Side-chain replacements in a minibinder against an Acidobacteriota DHHA1 domain protein

A tryptophan on a β-strand, in the company of an isoleucine, a leucine and a loop proline, marked the site studied here. The target was the threonyl and alanyl tRNA synthetase/DHHA1 domain protein from Acidobacteriota, possibly just one domain of it.

Target sequence: MTFNSVVTDIRLESRTGLVGTWLMSLDHTEFLPGSTGILEAVTRSGTRLEIPVTSVITDDDGVTWHVVEKPLAAGTDVTGRTG

Starting 71-residue minibinder: SVRALLREAKRVYKEVYKKLLKISKHIAPLVTDFYNNLIKKHRKMKNYKKKEKFAKEIIEMLKEFYKNWTN

A model of the two together, with the target as the first chain:
Amino acid sequence: MTFNSVVTDIRLESRTGLVGTWLMSLDHTEFLPGSTGILEAVTRSGTRLEIPVTSVITDDDGVTWHVVEKPLAAGTDVTGRTG
Amino acid sequence: SVRALLREAKRVYKEVYKKLLKISKHIAPLVTDFYNNLIKKHRKMKNYKKKEKFAKEIIEMLKEFYKNWTN
Repeated sequence: MTFNSVVTDIRLESRTGLVGTWLMSLDHTEFLPGSTGILEAVTRSGTRLEIPVTSVITDDDGVTWHVVEKPLAAGTDVTGRTG
Repeated sequence: SVRALLREAKRVYKEVYKKLLKISKHIAPLVTDFYNNLIKKHRKMKNYKKKEKFAKEIIEMLKEFYKNWTN
């Protein structure tokens, strides 16, 4: 399943392992809690980026966070592909 | 102070941008968008203690952004 969205927020969650773990929220998401997949983005130069979503969690406020290791700025257009 | 922390954040941003540019001119602009968004979020905050904490977090986030995009 694929869908289009926009990154709405980003947080640095932890520094476990070699790189930090980041949480990204989206304007719209088809990811279900506990699922995995990929977020795709295109840079201003036209370079396509693939960003693995390693986990999906929902916080106490009902916000769905997508766990990633390659963060993007809020406002970035993305295409989601649920696995 | 918050002002001093924001000056440090800008200095770190510039350093990270230069380092990323040596690796890829396609990736370096990502940190500009990232930095600008964080500064925008900081500007909207009203609580002094939260603003000071977030300014410190911006510095950490910029350093981690570099690590995450170079590994």

The binder laid its second and third helices across the target's Trp22, Ile10, Leu12 and Pro71, with polar contacts around the rim. Each round made one replacement in the parent sequence, meaning the best design up to that point. All structures and outcomes below came from a structural model, so they are plausible predictions that no experiment has checked.

1. N37G removed a side chain on the binder's second helix that had rested against the target's Ala74. The variant scored above the starting design and became the parent sequence. Gly37 made no lasting contact with the target, and glycine usually costs a helix some stability, so the gain had no evident explanation.

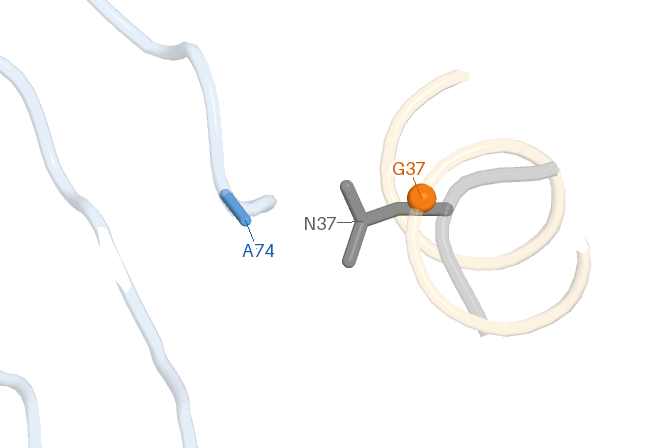
N37G beside the target's Ala74, with the old side chain in gray, the new residue in orange and the target in blue. In every panel, a dashed line is a polar contact in that particular model; only those that persist from model to model count as bonds in the text.

2. In the third helix, M61E replaced a methionine that lay against the target's Trp22. This was computed to be strongly unfavorable and was not kept. The model could no longer place the binder with confidence, probably because a carboxylate is costly to bury where a nonpolar chain had covered the indole ring.

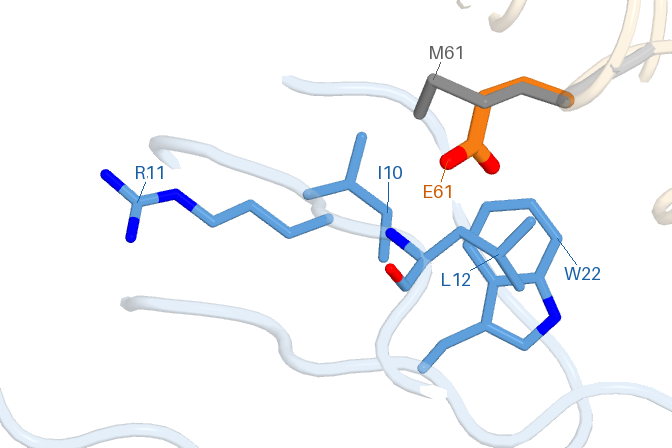
M61E laid onto the parent's pose, with the target's Ile10, Arg11, Leu12 and Trp22.

3. H26D changed a binder loop histidine that touched and hydrogen-bonded to the target's Ser45. The result was a better predicted binder, and it was carried forward. Asp26 hydrogen-bonded to the target's Ser45 and Thr47 and sat against Thr43, while the binder's Ile27 took over from Leu30 on the target's Leu49. A short carboxylate seemed well matched to this cluster of hydroxyl groups.

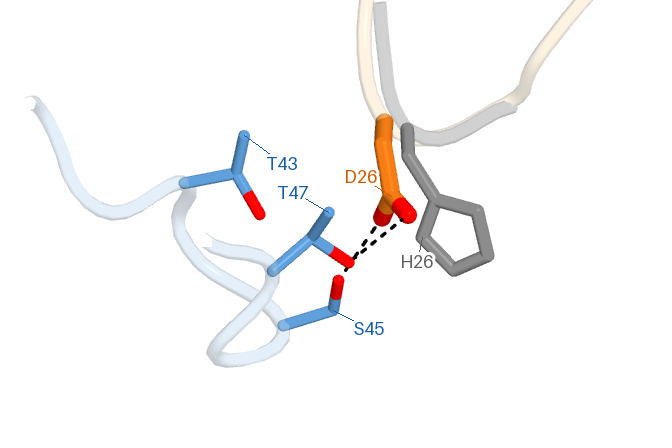
H26D among the target's Thr43, Ser45 and Thr47.

4. The binder's Lys67, on the third helix, only grazed the target's Leu18 and Val19, and K67R exchanged it for another positive residue. The variant scored about level with the parent sequence, which stayed in place. Arg67 formed a hydrogen bond to the backbone of the target's Leu18, perhaps too exposed to water to be worth much.

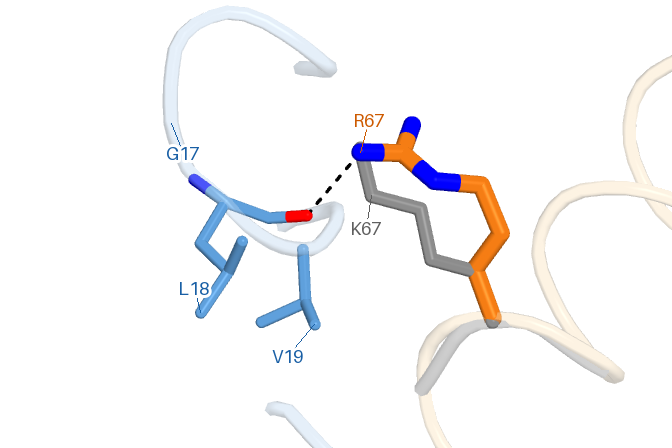
K67R near the target's Gly17, Leu18 and Val19.

5. D33F put an aromatic ring in place of a second-helix aspartate that formed a salt bridge with the target's Arg44. It was inferior by the score, and the aspartate stayed. Phe33 lay against the target's Ala73, Gly75 and Thr76, but contact with these small residues apparently did not repay the loss of the charge pair.

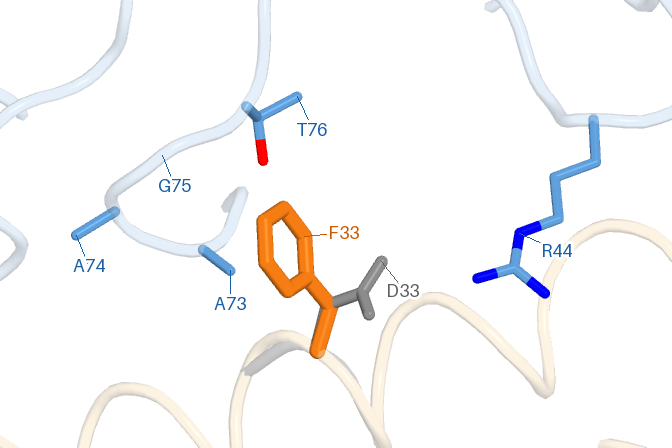
D33F with the target's Arg44 and the stretch from Ala73 to Thr76.

6. D26Q substituted a longer, neutral amide for the loop aspartate that engaged the target's Thr43, Ser45 and Thr47. This variant scored below the parent sequence and was set aside. Gln26 merely leaned on the target's Thr47, and the binder's Leu30 replaced Ile27 against the target's Leu49. Like histidine, glutamine probably lacked the size and charge that suited the hydroxyl cluster.

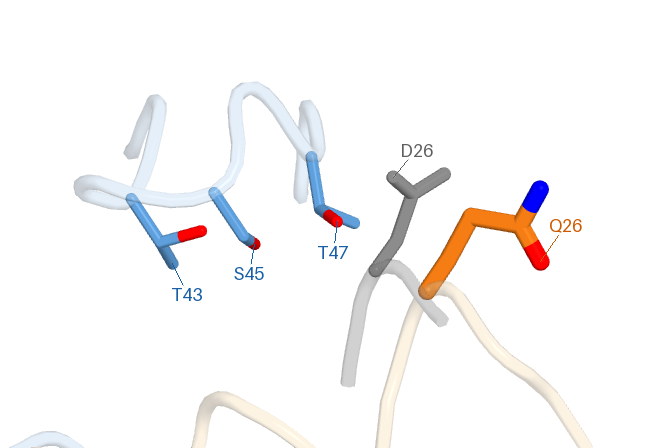
D26Q facing the target's Thr43, Ser45 and Thr47.

7. The binder's Phe34 reached from the second helix to the target's Ile10, Trp22 and Ala73, and F34I made it smaller and β-branched. The replacement was computed to be unfavorable and was dropped. Ile34 still met Ile10 and Ala73 but not Trp22, and the binder's Asn68 and Trp69 lost hydrogen bonds to the target's Lys70 and Pro71, respectively. The larger ring may have helped seat the third helix as well.

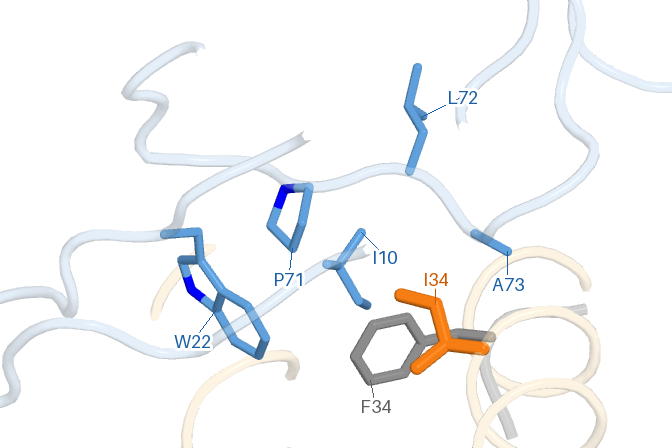
F34I with the target's Ile10, Trp22, Pro71, Leu72 and Ala73.

8. D33A cut the binder's partner for the target's Arg44 back to a methyl group. The variant was a poorer predicted binder, so the parent sequence stood. Ala33 only brushed the target's Ala73, although the binder's Leu30 regained the target's Leu49. With both a large and a small nonpolar residue falling short here, the missing salt bridge was the likely common cause.

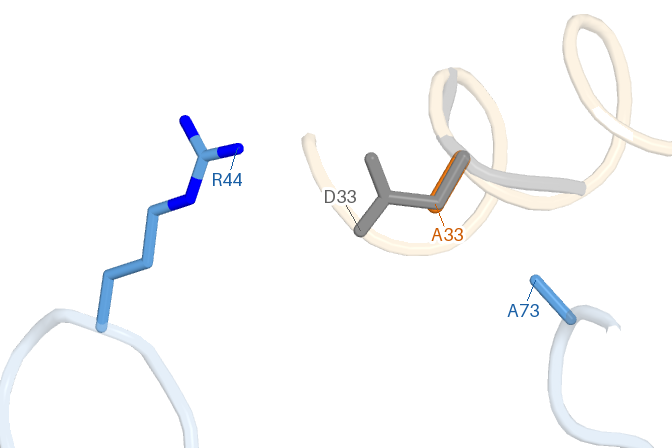
D33A beside the target's Arg44 and Ala73.

9. E64D shortened a third-helix glutamate that contacted the target's Leu12, Arg15, Gly20 and Trp22 and hydrogen-bonded to the Gly20 backbone. It scored below the parent sequence and was not retained. Asp64 stayed on Leu12 and Trp22 and gained a salt bridge with Arg15, but no longer reached Gly20. Since the charge was unchanged, side-chain length seemed to matter.

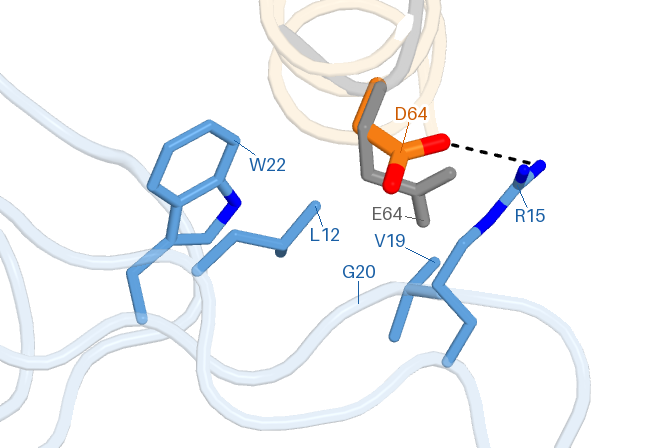
E64D with the target's Leu12, Arg15, Val19, Gly20 and Trp22.

10. Near the end of the third helix, N68I replaced an asparagine that touched the target's Val19, hydrogen-bonded to the backbones of Gly20 and Glu69, and bonded through its own backbone to Lys70. The variant was inferior by the score and was discarded. Ile68 simply rested on the target's Lys70, and several contacts shifted elsewhere, with the binder's Glu60 and Glu64 leaving the target's Arg15. A branched hydrocarbon presumably left the nearby backbone groups without a partner.

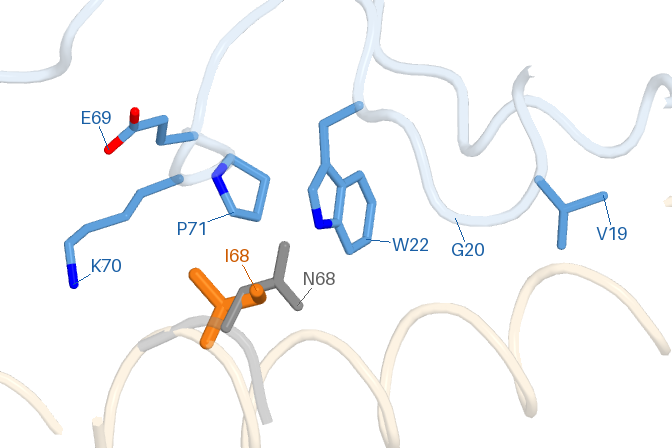
N68I among the target's Val19, Gly20, Trp22, Glu69, Lys70 and Pro71.

11. E60K reversed the charge of a third-helix glutamate that was paired with the target's Arg15. The replacement was computed to be roughly neutral, and the parent sequence was unchanged. Lys60 settled against the target's Leu12 instead. Either the salt bridge had contributed little, or the new contact made up for it.

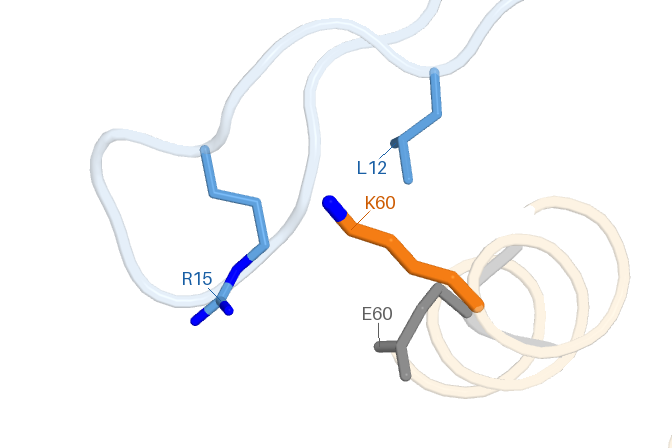
E60K near the target's Leu12 and Arg15.

12. N68S put a small hydroxyl side chain in place of the binder asparagine that spanned the target's Val19, Gly20, Glu69 and Lys70. Superior by the score, this variant became the parent sequence. Ser68 kept a hydrogen bond to the target's Glu69 backbone and gained one to Trp22, suggesting that a compact polar group fitted better than either asparagine or isoleucine. The binder's Glu60 and Glu64 again left the target's Arg15, so that loss was unlikely to explain the isoleucine result.

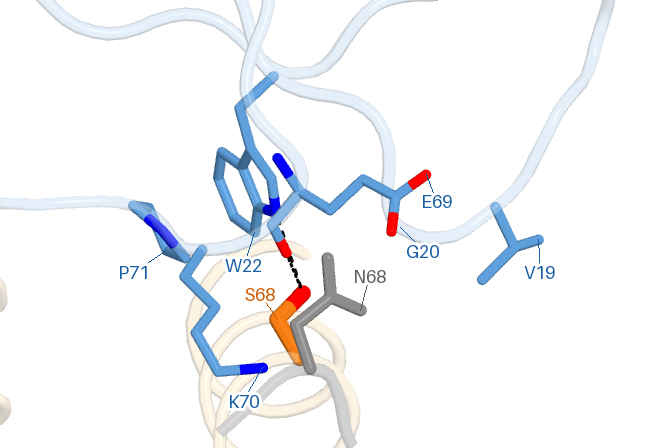
N68S among the target's Val19, Gly20, Trp22, Glu69, Lys70 and Pro71.

13. F34K introduced a flexible, charged side chain where the binder's phenylalanine covered the target's Ile10, Trp22 and Ala73. It scored far below the parent sequence and was rejected. No reliable arrangement of the complex emerged. Isoleucine had at least kept this position nonpolar, whereas lysine probably forced a charge into the hydrophobic center.

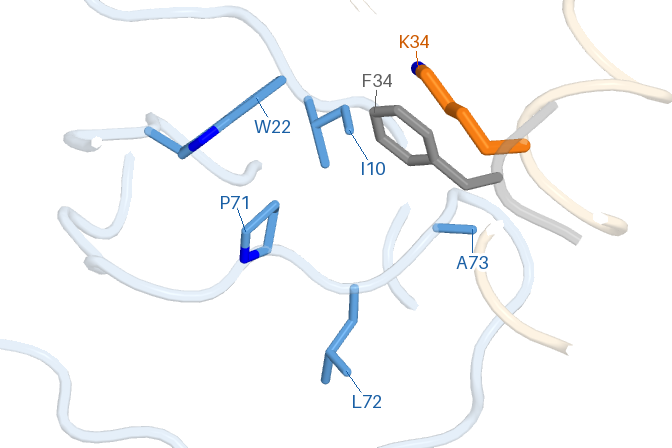
F34K laid onto the parent's pose, with the target's Ile10, Trp22, Pro71, Leu72 and Ala73.

14. The binder's Lys41, on the second helix, formed a salt bridge with the target's Asp9, and K41Y exchanged it for a neutral aromatic residue. This gave a poorer predicted binder, so the lysine remained. Tyr41 scarcely reached the target's Arg11, while the binder's Glu60 picked up the target's Leu12. Losing the charge pair was the likeliest cost.

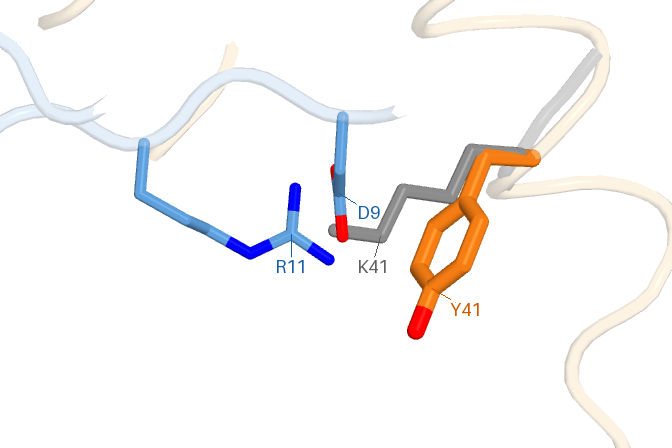
K41Y beside the target's Asp9 and Arg11.

15. R3E reversed a charge on the binder's first helix, where the arginine had no persistent contact with the target. The score was essentially unchanged, and the replacement was not adopted. Glu3 also stayed clear of the target, as might be expected so far from the interface.

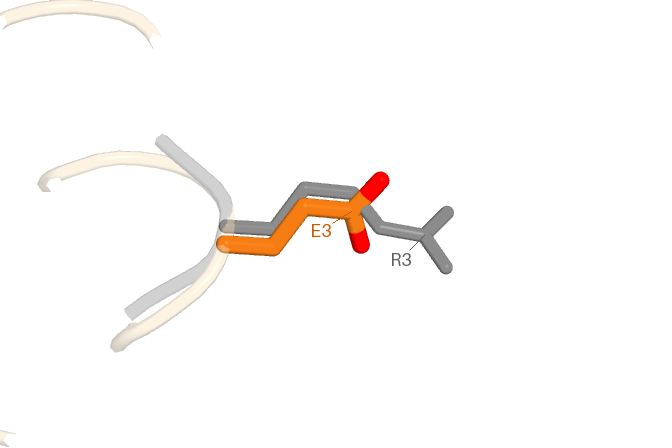
R3E, with no target residue close enough to be drawn.

16. M45V shortened a binder loop methionine that made no regular contact with the target. The variant was neither a clearly better nor a clearly poorer predicted binder, and the parent sequence was retained. Val45 likewise lay off the interface, and an added contact between the binder's Ser68 and the target's Pro71 brought no apparent benefit.

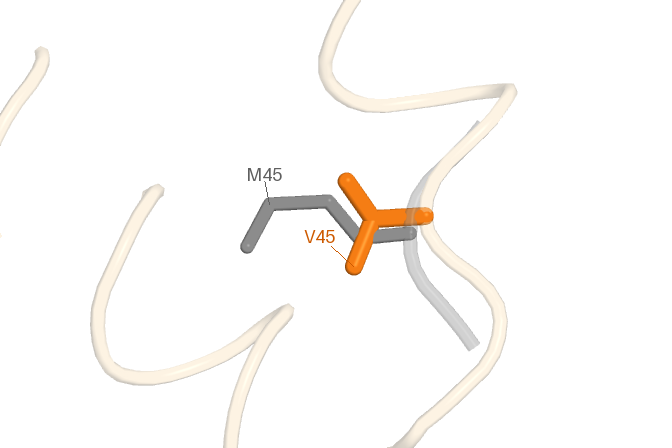
M45V, with no target residue near enough to be shown.

The best design of the series was that of round 12, N37G+H26D+N68S, which scored far above the start and had a confidently predicted interface.

Final sequence: SVRALLREAKRVYKEVYKKLLKISKDIAPLVTDFYNGLIKKHRKMKNYKKKEKFAKEIIEMLKEFYKSWTN

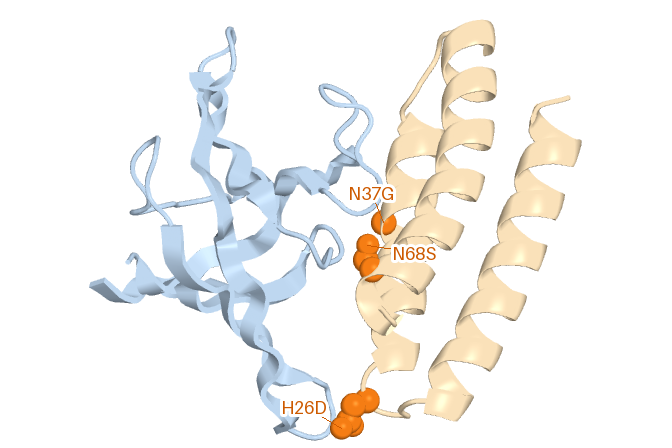
The whole final complex, with the target in pale blue, the binder in pale orange and the side chains that differ from the start as orange spheres.

Against this target, the predictions favored a nonpolar center, with the binder's Phe34 and Met61 covering the target's Ile10 and Trp22. The binder's Ile27, Leu30, Phe65 and Trp69 extended that surface over the target's Leu49, Ile51 and Pro71, though these positions were never varied. Glycine was preferred to asparagine at binder position 37 for unclear reasons, and the replacements tried at 3, 45, 60 and 67 made little difference.

Around the center, the predictions favored polar binder residues of particular sizes: aspartate at 26 for the target's hydroxyl cluster, serine at 68 for the target's Trp22 and Glu69 backbone, and the full length of glutamate at 64. They also favored keeping the binder's Asp33 and Lys41 opposite the target's Arg44 and Asp9. They argued against breaking those salt bridges, against isoleucine at binder positions 34 or 68, and most strongly against bringing a charge into the center at 34 or 61.